Reshaping a minibinder for holo-[acyl-carrier-protein] synthase

The target is holo-[acyl-carrier-protein] synthase from Actinomycetota.

Target sequence: MKVGIDLIEIARVQRVLSRHASFRERVFTDAERTYCDSRRNPAQHYAARFAGKEAIGKALGCGAEWRWREIEIAGRPKPGVRLSGWTQAWGERVGAGQIDLSMTHSRELAAAIAIVADKP

Starting minibinder: GEDEDEKEKRKRKLRAEMYALMKEFMEEVEEYVKKKGVNSEELMKKLARMMPAFLKFFDADDPEEMEKLMKEFEKMMKEMINQ

The two are predicted to dock like this:
């Protein structure tokens, strides 16, 4: 069992989303963007998912950099985690089982905790 | 009260201490899990309960409140590990 945690300033994520062309599409899947853009405060939901991807990458031992879209946080009522591409193959190679995720935010911060179980 | 520069220096010091505390706690959690064989659902419930206190610390503007919240968080950490 491996644990990852990440915290990020919501304002930092908001600035990156507004200042860097295509970052939004490079990091977030269509489903993630559709959900976040529908919320009252999109930036905090984007920040939570970014922190979630980073936490999951840490727990997997591979990071999320370059492959953020391969870690999709989507679904209702509780978002699930879906791996794809290289990240999915890495997870299989390291014996990763079920991935649990918790996301929360305050006024200034978004936080995520990821737990990657070992395969049975 | 404290002047604004001194208050800000104190808040930065407290934030650094809280980050260090969290980093050490995460190392202890990994050892705890290895020893006790805690399942992921139970661990997530415990960690998720602690996160509001952690975030509340960073939202606080008063160094005295920050110190109180950090002590409460440390107590929660110790209680979790000693189970």
């Amino acid at each position: 069992m491996k644990v990852g945690i990440d915290l990020i300033e919501i304002a930092r994520v908001q600035r990156v989303l507004s200042r860097h062309a295509s970052f939004r599409e490079r990091v977030f899947t269509d489903a993630e963007r559709t959900y976040c853009d529908s919320r009252r405060n999109p930036a905090q939901h984007y920040a939570a998912r970014f922190a979630g991807k980073e936490a999951i990458g840490k727990a997997l031992g591979c990071g999320a950099e370059w492959r953020w879209r391969e870690i999709e946080i989507a679904g209702r009522p509780k978002p699930g985690v879906r791996l794809s591409g290289w990240t999915q193959a890495w997870g299989e190679r390291v014996g990763a089982g079920q991935i649990d995720l918790s996301m929360t935010h305050s006024r200034e911060l978004a936080a995520a905790i990821a737990i990657v179980a070992d395969k049975p | 009260g404290e002047d604004e520069d001194e208050k800000e220096k104190r808040k930065r010091k407290l934030r650094a201490e809280m980050y260090a505390l969290m980093k050490e706690f995460m190392e202890e959690v990994e050892e705890y899990v290895k020893k006790k064989g805690v399942n992921s659902e139970e661990l997530m419930k415990k960690l998720a309960r602690m996160m509001p206190a952690f975030l509340k610390f960073f939202d606080a503007d008063d160094p005295e409140e920050m110190e109180k919240l950090m002590k409460e968080f440390e107590k929660m950490m110790k209680e979790m590990i000693n189970q």

Every structure and outcome described here comes from computation, and none is a measurement.

1. What does Asn39→Ala do in the loop before the binder's second helix? Result: predicted affinity falls. Asn39 only grazes the target's Met1, yet with alanine there the binder can no longer be placed reliably. So faint a contact hardly explains the loss, and the asparagine may instead help shape the turn into the helix. The starting design remains the incumbent, the best so far.

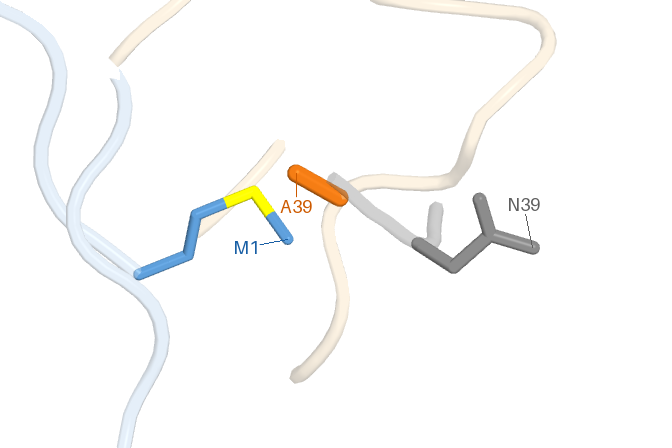
Asn39→Ala overlaid on the earlier pose near the target's Met1, with the old side chain in gray, the new one in orange and target residues in blue. The close-ups each come from a single predicted structure, whose polar contacts are dashed; the text follows the consensus of the predictions, so the two can differ.

2. How does Ser40→Arg fare at the start of the second helix? Result: the modelled interaction gets much stronger. Serine touches only the target's Met1. Arginine keeps that contact, reaches Ile115 and Ala117 on the target's strands and forms a salt bridge with its Asp100. The side chain seems well suited here, with a hydrocarbon stem for the nonpolar residues and a positive tip for the acid. Elsewhere, the binder's Val38 settles against target Met1, while its Met22 leaves target Ile5. This variant becomes the incumbent.

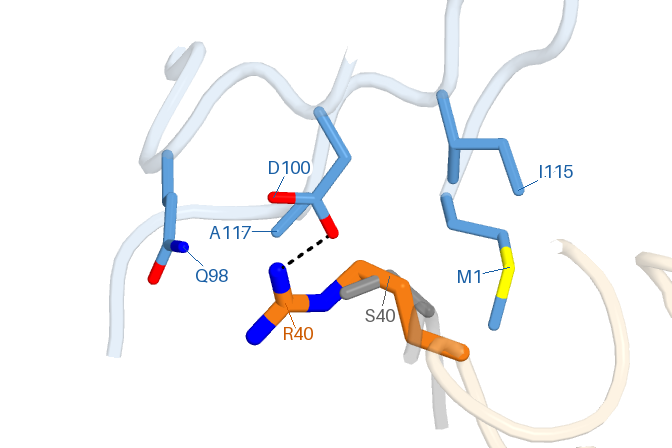
Ser40→Arg with the target's Met1, Gln98, Asp100, Ile115 and Ala117.

3. What about Leu55→Gln, farther along the same helix? Result: the variant underperforms badly in silico. Leucine nestles among the target's Thr104, His105, Ser106, Leu109 and Ala111, where two strands meet a loop. With glutamine, no dependable binding pose emerges. The two side chains are similar in size, so the likely trouble is a polar amide in a spot that rewards nonpolar packing. Leu55 stays.

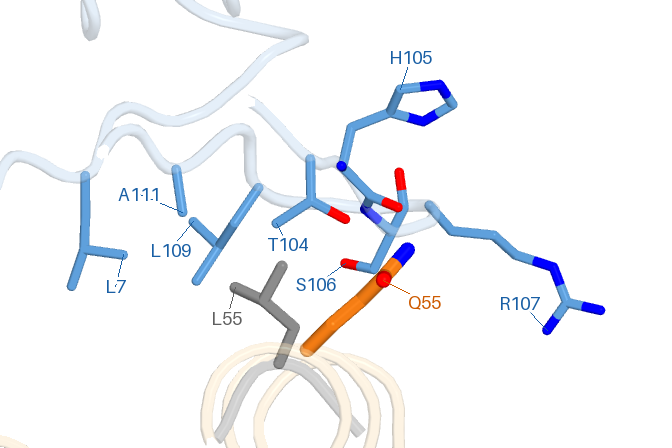
Leu55→Gln overlaid on the earlier pose, with target residues including Thr104, His105, Leu109 and Ala111.

4. What follows from Ala48→Ser, in the middle of the second helix? Result: computed binding goes up. Alanine makes only glancing contact with the target's Ser102 and Ile113, whereas serine forms a hydrogen bond with that Ser102. The hydroxyl adds little bulk and finds a polar partner, which probably accounts for the gain. Although the binder's Leu55 loses touch with target Ser106, the swap joins Arg40 in the new incumbent.

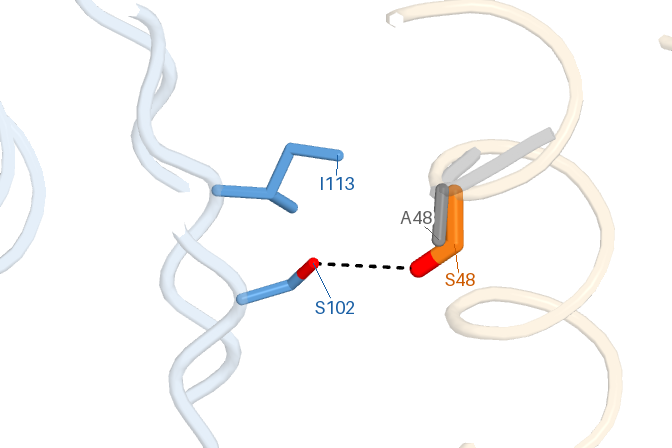
Ala48→Ser with the target's Ser102 and Ile113.

5. With Ser48 in place, how does Leu55→Gln behave? Result: predicted affinity drops steeply. In the incumbent, leucine lies against the target's Thr104, His105, Leu109 and Ala111, and the glutamine variant again has no trustworthy placement. The added hydrogen bond at binder position 48 evidently cannot make up for losing the leucine, so the incumbent stands.

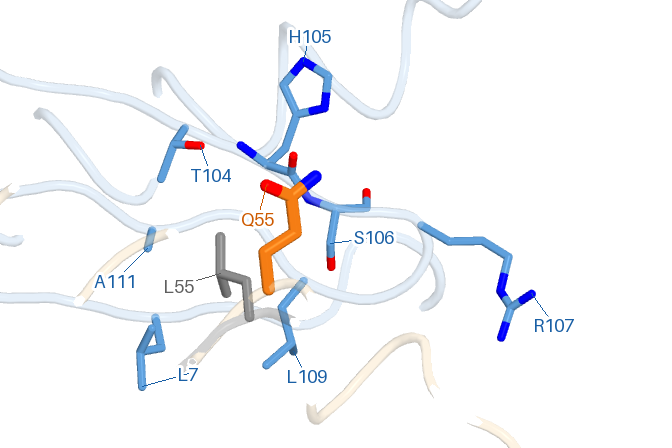
Leu55→Gln overlaid on the earlier pose, near the target's Thr104, His105, Leu109 and Ala111.

6. What happens with Met22→Val in the binder's first helix? Result: the modelled interface deteriorates. Methionine rests against Leu7 on a target strand, which valine only brushes. Both are nonpolar, so the shorter, branched valine probably lacks the reach. The second helix adjusts too: its Met51 loses target Ile5, and its Leu55 trades target Ala111 for Ser106. Met22 is kept.

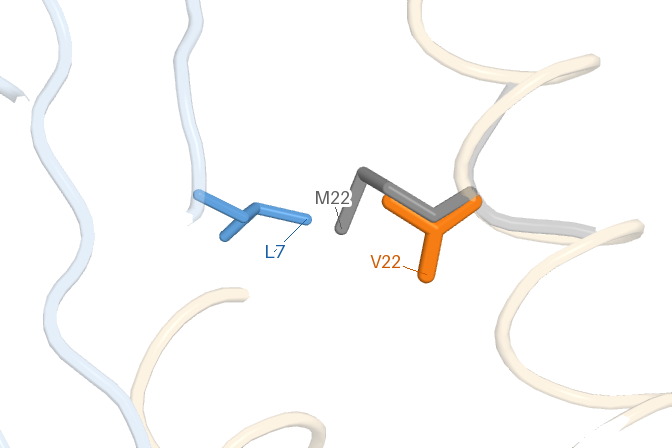
Met22→Val with the target's Leu7.

7. Does Arg15→Lys, earlier in the first helix, make a difference? Result: computed binding is essentially unchanged. Arginine forms a salt bridge with Glu108 in a target loop, and lysine does the same. Either long, positive side chain seems able to serve this acid. With nothing gained, the incumbent keeps Arg15.

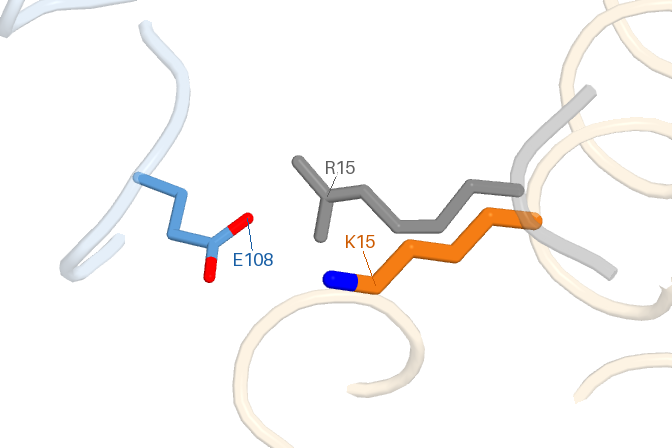
Arg15→Lys with the target's Glu108.

8. What is the effect of Asp59→Asn at the far end of the second helix? Result: the modelled interaction gets much weaker. Aspartate hydrogen-bonds to the target's Ser106, lies against its Arg107 and makes further hydrogen bonds with that arginine through backbone atoms. Asparagine manages only light contact with both. It has nearly the same shape, but it lacks the negative charge and replaces an accepting oxygen with a donating NH2 group. The target loop therefore appears to favor a carboxylate, and Asp59 stays.

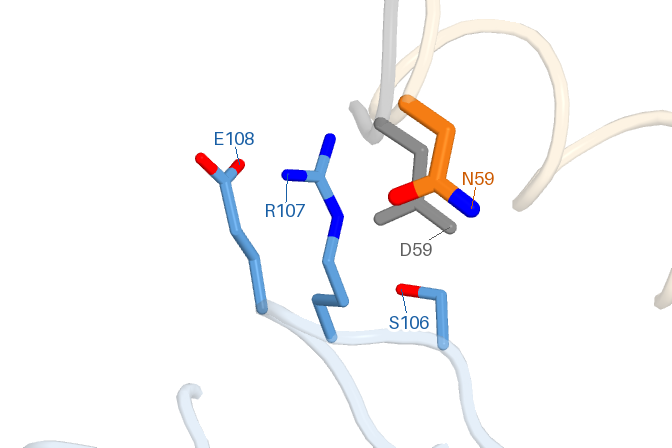
Asp59→Asn with the target's Ser106, Arg107 and Glu108.

9. How do Tyr19→Arg + Glu28→Lys + Leu55→Gln fare together? Result: computed binding goes down sharply. In the incumbent's first helix, Tyr19 skims the target's Glu9 and Leu109, and Glu28 has no lasting partner on the target. Leu55 holds its usual place around target Thr104 and Leu109. The variant cannot be positioned with any certainty. Leu55→Gln has that effect alone, so we learn little about the other two swaps, and none is carried forward.

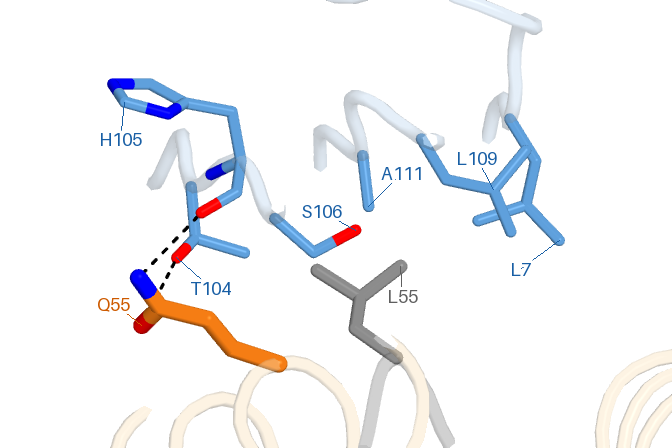
The Leu55→Gln swap of this variant, with target residues including Thr104, His105, Leu109 and Ala111.

10. And Leu55→Lys on its own? Result: the variant underperforms the incumbent by a wide margin in silico. Leucine's contacts with the target's Thr104, His105, Leu109 and Ala111 give way to an unreliable pose. Lysine has a hydrocarbon stem, but its charged tip would be costly to bury. Like the glutamine results, this suggests a site that prefers a nonpolar side chain. The incumbent is unchanged.

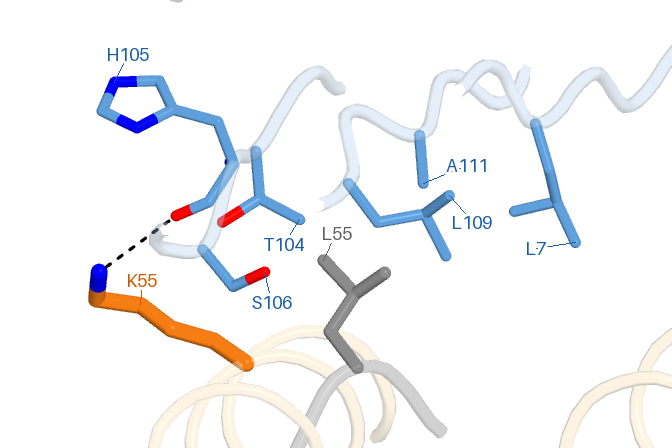
Leu55→Lys with the target's Leu7, Thr104, His105, Ser106, Leu109 and Ala111.

11. What does Arg40→Met do at the start of the second helix? Result: predicted affinity falls a long way. Methionine still covers the target's Met1, Ile115 and Ala117, and even touches its Asp100, but it cannot form the salt bridge. The binder's Met51 also loses target Ile5. Since the local packing survives, the charge pair looks like a major part of what arginine contributes, and Arg40 is retained.

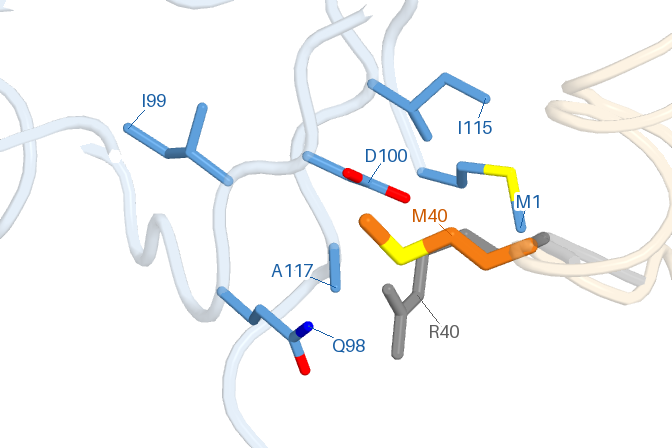
Arg40→Met with target residues including Met1, Asp100, Ile115 and Ala117.

12. What comes of Arg15→Lys + Met22→Val + Lys34→Ala, all in the first helix? Result: the modelled interface deteriorates severely. Lys15 now only grazes the target's Glu108, with no salt bridge, and Val22 loses the contact methionine had with target Leu7. Position 34 has no stable contact before or after. Individually, the lysine swap is neutral and the valine swap is plainly unfavorable. Together they may loosen the helix further, but the alanine's part cannot be separated out. The incumbent holds.

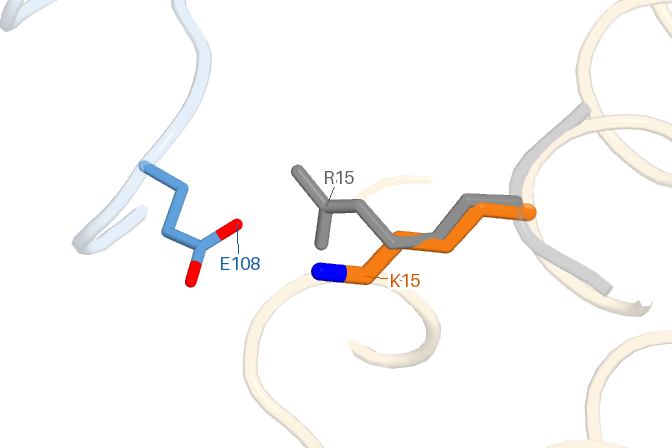
The Arg15→Lys swap of this variant, with the target's Glu108.

13. How does Ser48→Tyr play out, midway along the second helix? Result: there is a large drop in computed binding. The hydrogen bond to the target's Ser102 disappears, and tyrosine makes only marginal contact with that residue and target Thr104. The binder's Met44 also lets go of target Leu101. Tyrosine has a hydroxyl too, but its ring probably holds it too far out and fits poorly where alanine and serine both sit. Ser48 remains.

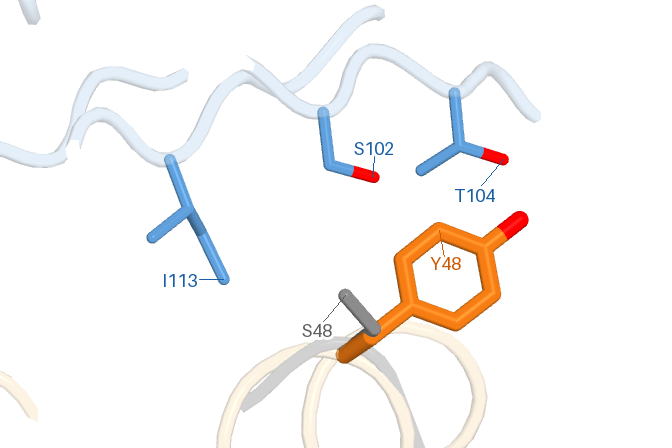
Ser48→Tyr with the target's Ser102, Thr104 and Ile113.

14. What about Val29→Tyr + Val33→Ile in the first helix, combined with Leu55→Asp in the second? Result: the modelled interaction becomes far weaker. The binder shifts on the target. Position 29 moves from target Val3 to Ile5, and position 33 from target Met1 and Val3 to Val3 and Ile5. Asp55 abandons the leucine's site for the target loop, hydrogen-bonding to Ser106 and to the backbone of Arg107 and Glu108.

Meanwhile, the binder's Arg15 loses its salt bridge and its Leu43 leaves target Ile115. Its Arg40 gains packing against target Asp100, but slips off Ala117 and approaches the like-charged Lys78. The new bonds apparently do not repay these losses. Another polar residue at position 55 is a natural suspect, though no swap is isolated here. All three are discarded.

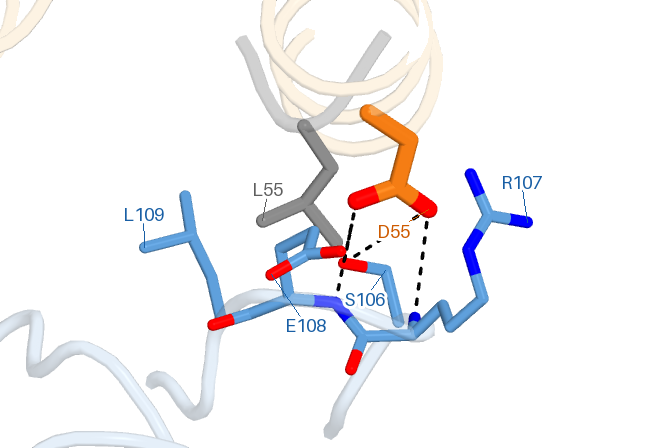
Leu55→Asp with the old binder overlaid on the new pose, beside the target's Ser106, Arg107, Glu108 and Leu109.

15. What is the outcome of Lys11→Arg + Tyr19→Arg in the first helix, combined with Ala53→Val in the second? Result: the variant outperforms the incumbent in silico. None of the new side chains touches the target consistently, and Tyr19's faint contacts with target Glu9 and Leu109 are gone. The binder's Leu55 regains target Ser106, but its Arg15 loses the bridge to target Glu108 and its Met51 loses target Ile5. These contacts do not explain the gain, and no single swap can claim it. All three pass into the new incumbent.

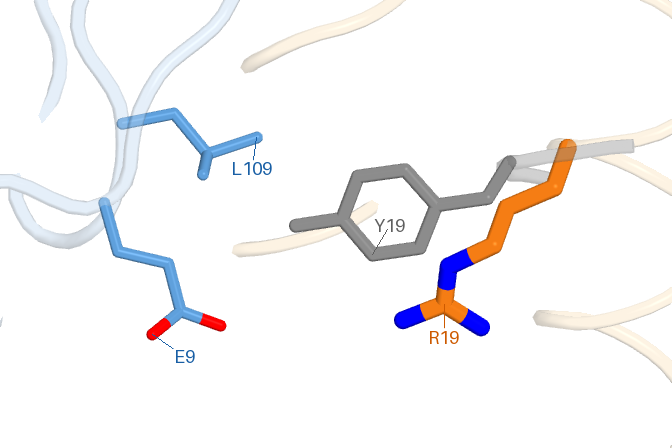
The Tyr19→Arg swap of this variant, with the target's Glu9 and Leu109.

16. How do Phe54→Val + Leu55→Gln in the second helix fare alongside Glu67→Ile in the third? Result: predicted affinity falls heavily. In the incumbent, Phe54 lies across the target's Leu7 and Leu109, Leu55 fills the neighboring site, and Glu67 makes no regular target contact. The variant yields no credible pose. Shrinking the phenylalanine could cost nonpolar contact, but Leu55→Gln is enough to cause such a loss in earlier designs, so the other swaps cannot be judged. The incumbent stays.

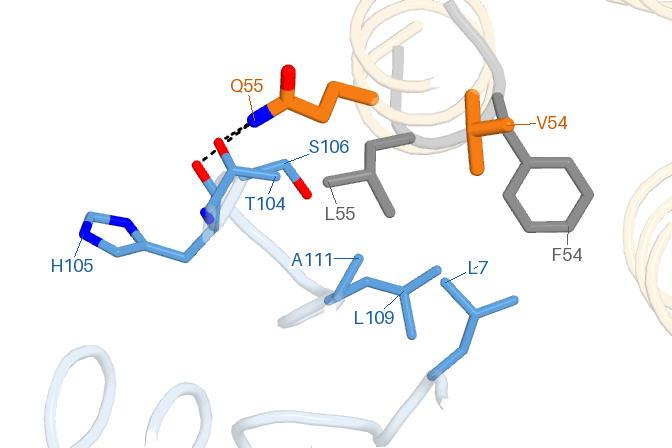
Phe54→Val + Leu55→Gln with target residues including Leu7, Thr104, Leu109 and Ala111.

The best design overall is variant 15, which carries Lys11→Arg + Tyr19→Arg + Ser40→Arg + Ala48→Ser + Ala53→Val. It far outperforms the starting design in silico, and its interface is predicted with confidence.

Final sequence: GEDEDEKEKRRRKLRAEMRALMKEFMEEVEEYVKKKGVNREELMKKLSRMMPVFLKFFDADDPEEMEKLMKEFEKMMKEMINQ

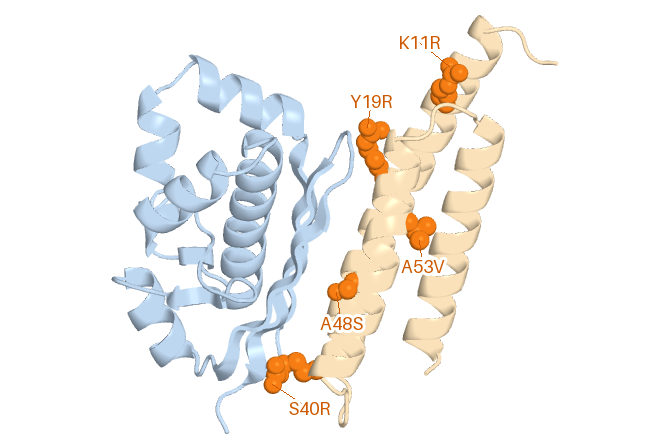
The final complex, with the target in pale blue, the binder in pale orange and side chains that differ from the start as orange spheres.

So what does this target want? The predictions favor a nonpolar face laid across its strands. On the binder's second helix, Leu43, Met44, Leu47 and Met51 cover the area around target Ile113 and Ile115, while Phe54, Leu55 and Phe58 gather around target Leu109. On the first, Met22, Met26, Val29 and Val33 line the target's Leu7, Ile5, Val3 and Met1. Of these binder positions, only 22 and 55 are tested singly, and they favor the long methionine and the nonpolar leucine.

Along that face, the predictions favor three polar matches: a long, positive Arg40 for target Asp100, a small Ser48 for target Ser102, and an acidic Asp59 for the target loop from Ser106 to Glu108. The salt bridge from binder position 15 appears dispensable, since the best design lacks it.

The models argue against polar or charged side chains at binder position 55, a bulky ring at 48, removing the charge at 40 or 59, shortening Met22, and replacing the loop's Asn39 with alanine.